Student: The target is single-stranded DNA-binding protein from Helicobacter bizzozeronii: MFNKITLVGHLTRDVELRHTPGGASIGKTGIATNHVYKRQDGSKAEETCFVDVDLFGRTAEVANQYLNKGSKVLIEGRLRLDSWNDQHGNKRSKHVVVAENLVMLDSKKESGGQVGGSQSELP

The starting minibinder is: MYAYQLEEAVDVLLEAIESGMQSPRSPVARRFVYILGGHYEAMEPTEDNAARLARVRRKLERLRRMVNQ

In silico complex, binder last:
Amino acid sequence: MFNKITLVGHLTRDVELRHTPGGASIGKTGIATNHVYKRQDGSKAEETCFVDVDLFGRTAEVANQYLNKGSKVLIEGRLRLDSWNDQHGNKRSKHVVVAENLVMLDSKKESGGQVGGSQSELP
Amino acid sequence: MYAYQLEEAVDVLLEAIESGMQSPRSPVARRFVYILGGHYEAMEPTEDNAARLARVRRKLERLRRMVNQ
Repeated sequence: MFNKITLVGHLTRDVELRHTPGGASIGKTGIATNHVYKRQDGSKAEETCFVDVDLFGRTAEVANQYLNKGSKVLIEGRLRLDSWNDQHGNKRSKHVVVAENLVMLDSKKESGGQVGGSQSELP
Repeated sequence: MYAYQLEEAVDVLLEAIESGMQSPRSPVARRFVYILGGHYEAMEPTEDNAARLARVRRKLERLRRMVNQ
């Protein structure tokens, strides 16, 4: 089955980096993407879509190192449904974009200096 | 897809490569050129988007040259 998503947007929060027991990196963030169109009266309209984004491995590590809330990115990935039970036992779910490829426009390399020392290795 | 959305995505990739944030030799760059090129080819020119699509075409040709070096 075909399942692909391509987005341009801005991160809604900093990338939270986590590790599995096996040491694999998972990055968690969100993206806001805008759609601008004209209404019938000629006025400009804007719709914003918010979606959570999961990143894995090196992509997650690089995103955590170089991106902040508000960073502009181009991503390609797939849609995944995450499900859980909340604290009341009710089933909850959300759609998440699993990022497979990431292009960063902005860099976190600000006055804070070198983080991890590997900026030249960005894809 | 609207032409402005396509141009925005093309511009992100082009600027990222030109600034050095994205290597044009990376498989990621080639993949996005392929994806965005496919979206361009699927779009139908209209009076309202013709100038924008012409810019997108030129930017994609530039990107193709960069990733094929």

Tutor: All the structures and binding outcomes here come from computation, not measurement.

Student: What does the binder change Y4D do in the first round?

Tutor: It is predicted to leave the stability of the complex about the same, so the starting design remains the reference. Tyr4, in the binder's first helix, hydrogen bonds to the target's His35 and to the backbone of Val36, and rests against Val36. The shorter Asp4 makes no steady contact, which suggests that the tyrosine's interactions add little here.

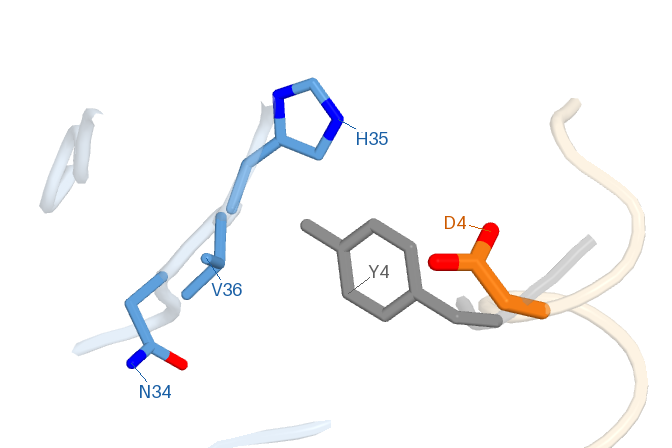
Y4D near target Asn34, His35 and Val36, with the old side chain gray, the new one orange and target residues blue. Here and below, any dashes link polar atoms that lie close in one sampled model; a bond that most other predictions lack is treated as absent in the text.

Student: What about S23A?

Tutor: That is predicted to destabilize the complex greatly. Ser23, in a binder loop, has no steady target contact, and the alanine variant cannot be placed reliably on the target. Contacts don't explain this, though the hydroxyl might help shape the loop.

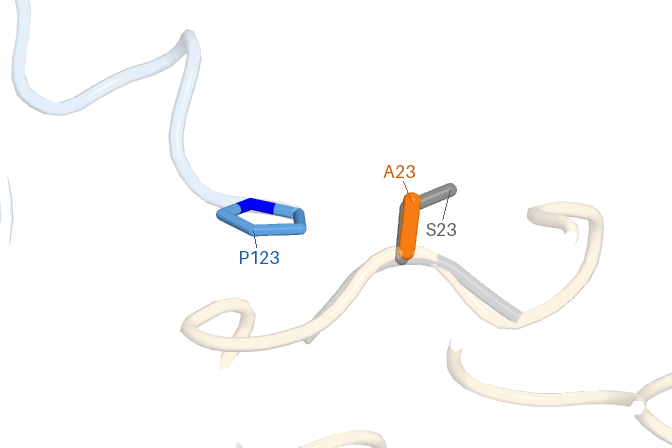
S23A overlaid on the reference pose, with target Pro123.

Student: And E15D?

Tutor: A large destabilization is predicted. Glu15, in the first helix, lies against the target's Leu105, whereas the variant has no dependable binding position. Aspartate keeps the charge but is shorter and less suited to helices, which may matter.

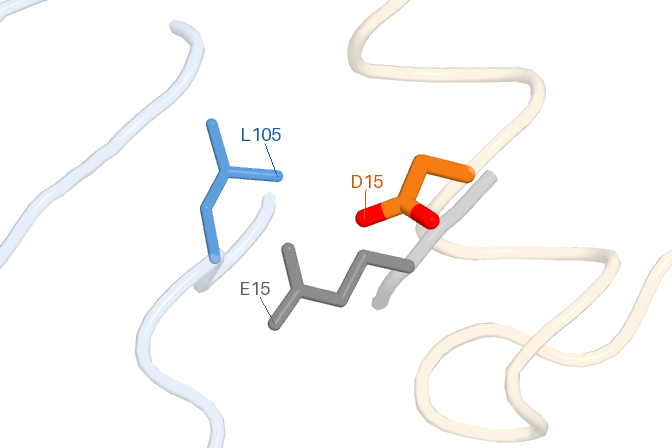
E15D beside target Leu105.

Student: Suppose Y4W, E15Q and I35L come together?

Tutor: The trio is predicted to destabilize the complex severely. In the reference, Tyr4 meets target His35 and Val36, Glu15 meets Leu105, and Ile35, in the second helix, meets Glu76. With a bulkier ring, a lost charge and different branching, the binder's placement becomes uncertain, and no single change can be blamed.

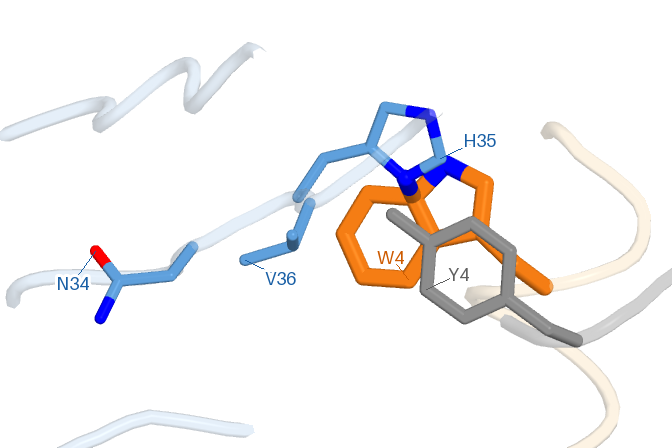
Y4W with target Asn34, His35 and Val36.

Student: How do Y2F, Q5R and V12I fare as a set?

Tutor: They too are predicted to destabilize the complex greatly. The binder's Tyr2 leans on target His35, Gln5 hydrogen bonds to that histidine, and Val12 nestles against Lys72, Leu74 and Leu105. The variant gives no trustworthy arrangement. A missing hydroxyl, a long cationic side chain or crowding at position 12 could each contribute.

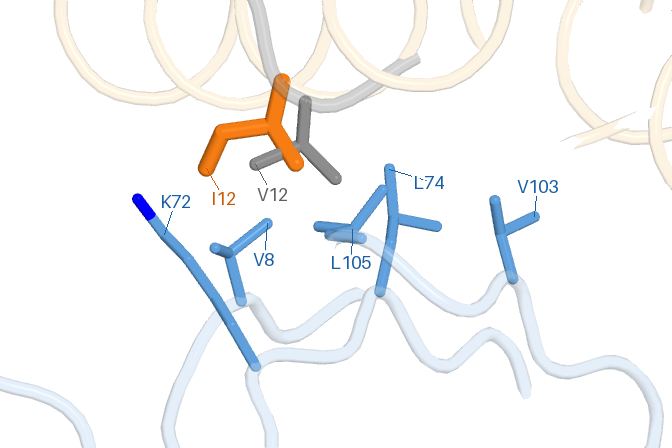
V12I among target Val8, Lys72, Leu74, Val103 and Leu105.

Student: What happens with E15R?

Tutor: The prediction is a much less stable complex. Glu15 touches the target's Leu105, but the arginine variant has no reliable placement. A positive charge might be unwelcome near the target's Lys72, although charge cannot explain the aspartate result.

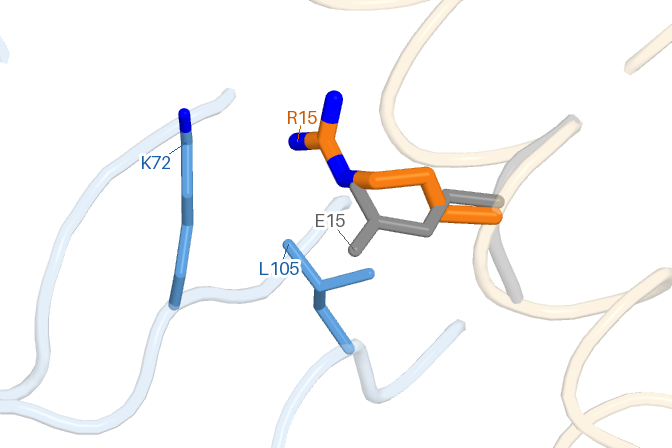
E15R overlaid on the reference pose, with target Lys72 and Leu105.

Student: What does D48E do?

Tutor: It is predicted to stabilize the complex, and this variant becomes the reference. Position 48, in the binder's third helix, has no steady target contact with either residue. Elsewhere, the binder's Glu8 loses its packing against target Lys72, which doesn't explain a gain. Glutamate generally suits helices better than aspartate, so it may steady the binder's fold.

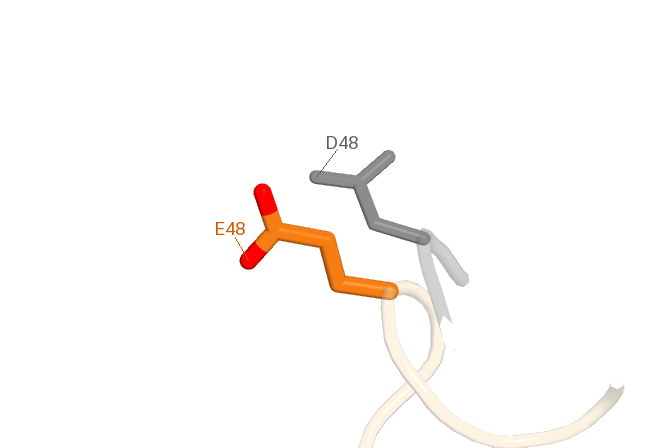
D48E, with no target residue close enough to show.

Student: On that new reference, how about Y4D, M21F and R25K?

Tutor: Together they are predicted to destabilize the complex sharply, so none is kept. Beforehand, Tyr4 engages target His35 and the Val36 backbone, the binder's loop residue Met21 lies against Met104 and Ser107, and Arg25 has no steady partner. Afterward, the binding position is unclear, and the three effects cannot be separated.

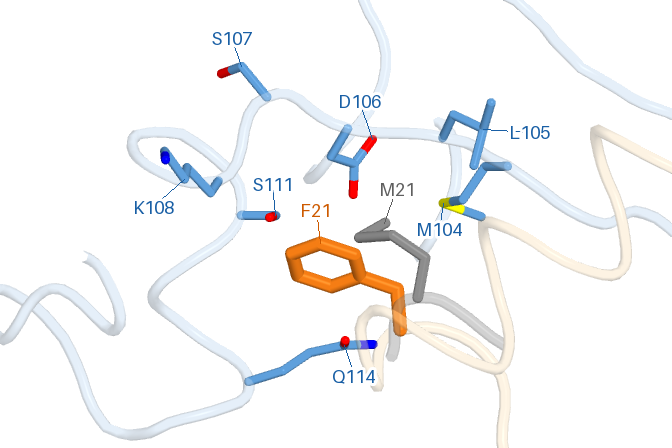
M21F with target Met104, Leu105, Asp106, Ser107 and nearby residues.

Student: And S26T?

Tutor: Here a large loss of stability is predicted. Ser26 is another binder loop residue without steady target contacts, and the threonine variant finds no convincing placement. The contacts offer no reason; perhaps the loop accommodates the extra methyl group poorly.

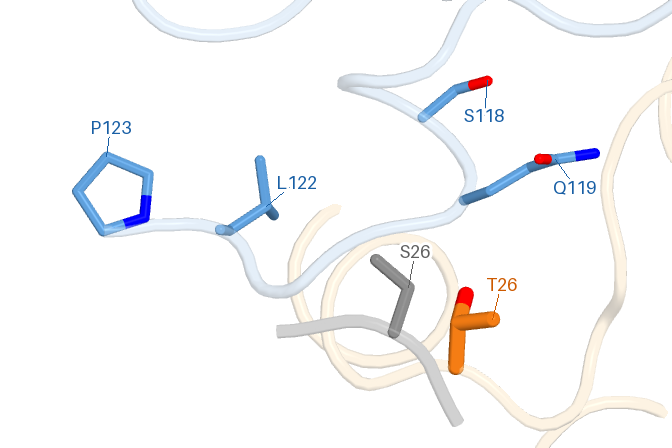
S26T with target Ser118, Gln119, Leu122 and Pro123.

Student: What comes of combining A3P, Y4D and M21F?

Tutor: This set is predicted to stabilize the complex greatly, and it becomes the reference, with Glu48 retained. Pro3, like the alanine before it, makes no steady target contact. Asp4 now does what Tyr4 did, touching target His35 and hydrogen bonding to it and to the Val36 backbone. Phe21 lies against Asp106 and Ser107, where methionine met Met104 and Ser107.

Elsewhere, the binder's Met1 gains contact with target Thr6. Gln5 trades its hydrogen bond with His35 for one to the backbone of Asn34, and also rests against that residue. The binder's Gln22 leaves target Val103.

Student: Which change deserves the credit?

Tutor: None is isolated. Y4D and M21F also appeared alongside R25K, with the opposite result, so context matters. Proline and aspartate both suit the start of a helix and may help position it, but that is an inference.

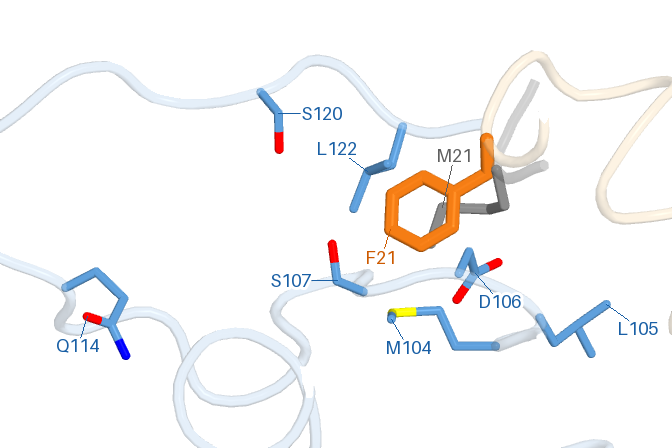
M21F with target Met104, Leu105, Asp106, Ser107 and neighboring residues.

Student: What about E15S?

Tutor: Predicted stability is essentially unchanged, and the reference keeps Glu15. Serine touches the target's Leu105 just as glutamate does. Neither a negative charge nor a long side chain seems essential in this background, so shortness alone is a doubtful explanation for the earlier aspartate result.

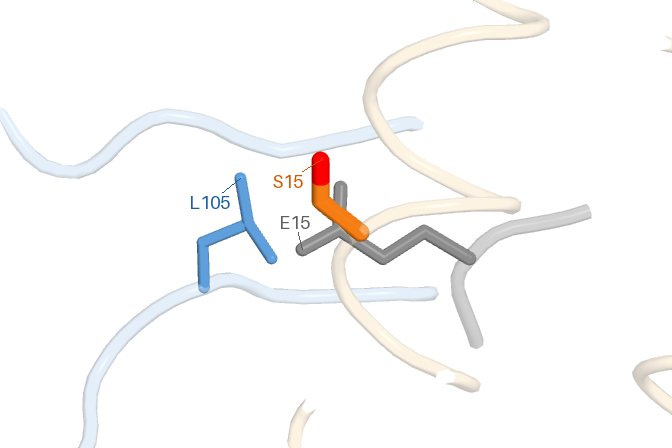
E15S beside target Leu105.

Student: And Y2F by itself?

Tutor: It is predicted to destabilize the complex. Both rings rest against the target's His35, so the contacts don't account for the difference. The tyrosine hydroxyl may simply suit these polar surroundings better.

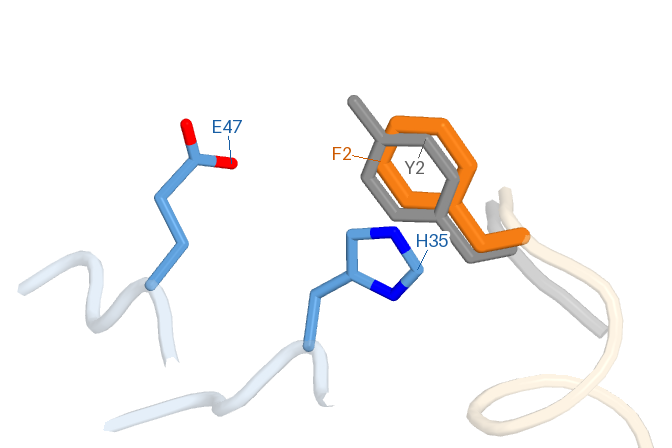
Y2F with target His35 and Glu47.

Student: How does I35D fare?

Tutor: The complex is predicted to be far less stable. The binder's Ile35 sits against target Thr6 and Glu76, while the aspartate variant cannot be positioned with confidence. It plausibly gives up nonpolar packing and brings a negative charge up against that of Glu76.

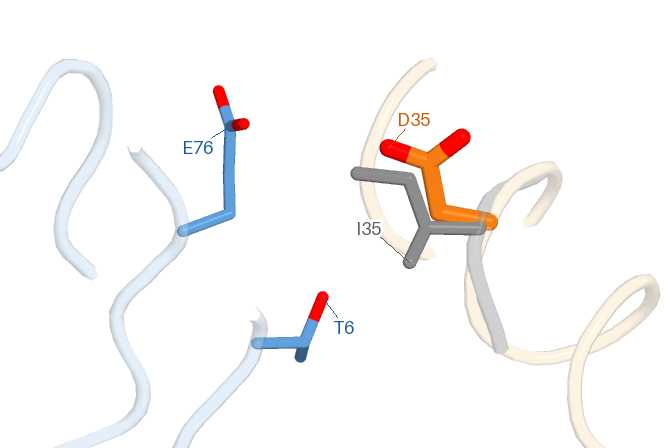
I35D overlaid on the reference pose, with target Thr6 and Glu76.

Student: What does H39L do?

Tutor: Strong destabilization is predicted. His39, in the binder's second helix, only grazes the target's Thr6, yet with leucine the binding arrangement is uncertain. So slight a contact hardly explains the result; the histidine may have a role within the binder.

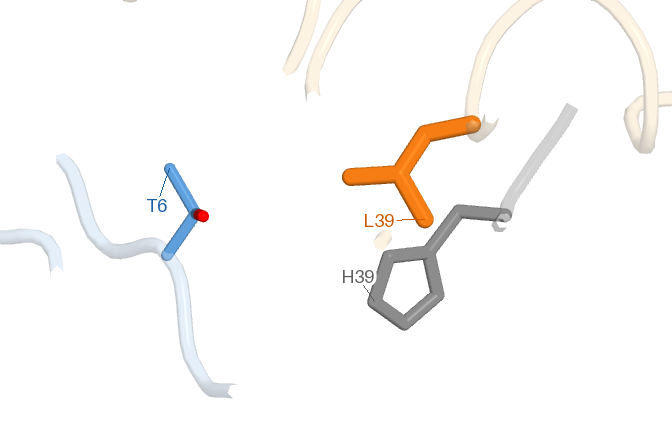
H39L near target Thr6.

Student: And D4E?

Tutor: It is predicted to destabilize the complex substantially. Asp4 hydrogen bonds to target His35 and the Val36 backbone, and the glutamate variant has no reliable placement. The charge is the same, so the extra methylene may spoil the geometry.

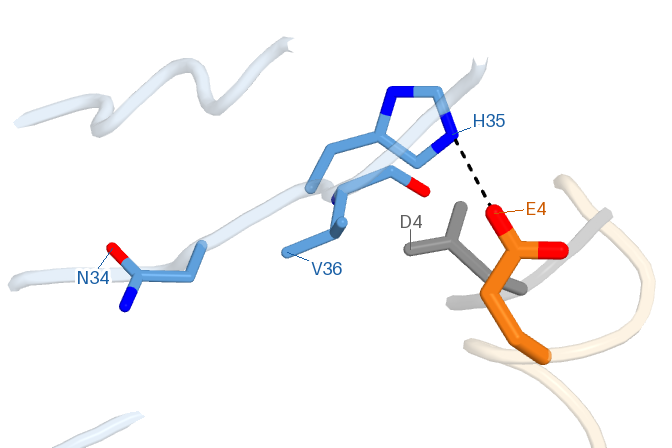
D4E with target Asn34, His35 and Val36.

Student: What about D4S?

Tutor: Again, the prediction is a heavily destabilized complex. Asp4's bonds to target His35 and Val36 give way to an uncertain binding position. Serine may be too short to bridge them. Since tyrosine made those bonds in earlier references, fit in a particular background seems more important than charge alone.

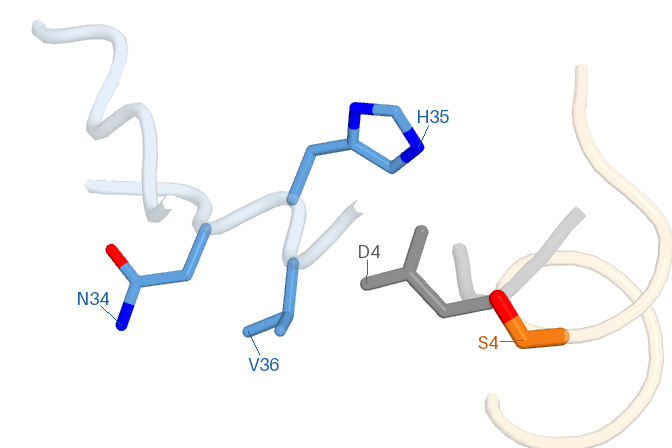
D4S with target Asn34, His35 and Val36.

Student: Which design comes out best overall?

Tutor: The one carrying A3P, Y4D, M21F and D48E. It is predicted to form a far more stable complex than the starting design, with a confidently modelled interface. Its sequence is: MYPDQLEEAVDVLLEAIESGFQSPRSPVARRFVYILGGHYEAMEPTEENAARLARVRRKLERLRRMVNQ

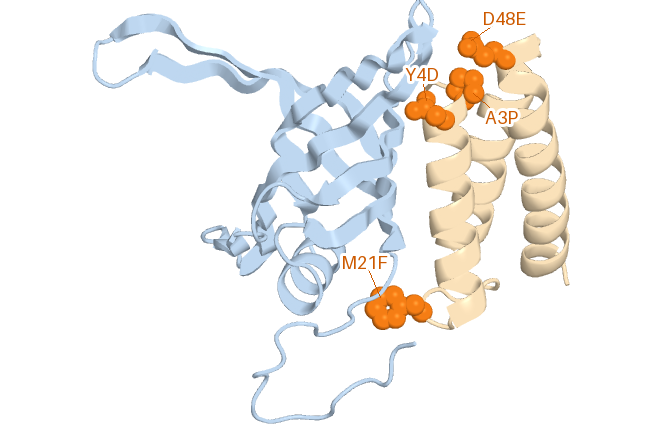
The final complex, with the target pale blue, the binder pale orange and the changed side chains as orange spheres.

Student: So what does this target want from a binder?

Tutor: The predictions favor polar contacts along the target's strand from Thr33 to Val36. The binder's Tyr2 rests on His35, Asp4 bonds to His35 and the Val36 backbone, and Gln5 bonds to Thr33 and the Asn34 backbone.

They also favor nonpolar side chains across the neighboring strands. The binder's Phe32 covers target Leu74, Ile75, Glu76, Asn101 and Val103, supported by Ala9, Val12, Leu13, Val28 and Ile35, while Phe21 meets the loop at Asp106 and Ser107. Binder Glu8 and Arg31 form salt bridges with target Lys72 and Glu76, respectively. Most of these roles rest on modelled contacts rather than individual changes.

Away from direct contact, the predictions favor Glu48, and Pro3 in company with Asp4 and Phe21. Position 15 accepts glutamate or serine. They argue against aspartate or arginine there, aspartate at 35, glutamate or serine at 4, and phenylalanine at 2. They also favor keeping Ser23, Ser26 and His39, which are sensitive to substitution despite having little or no contact with the target.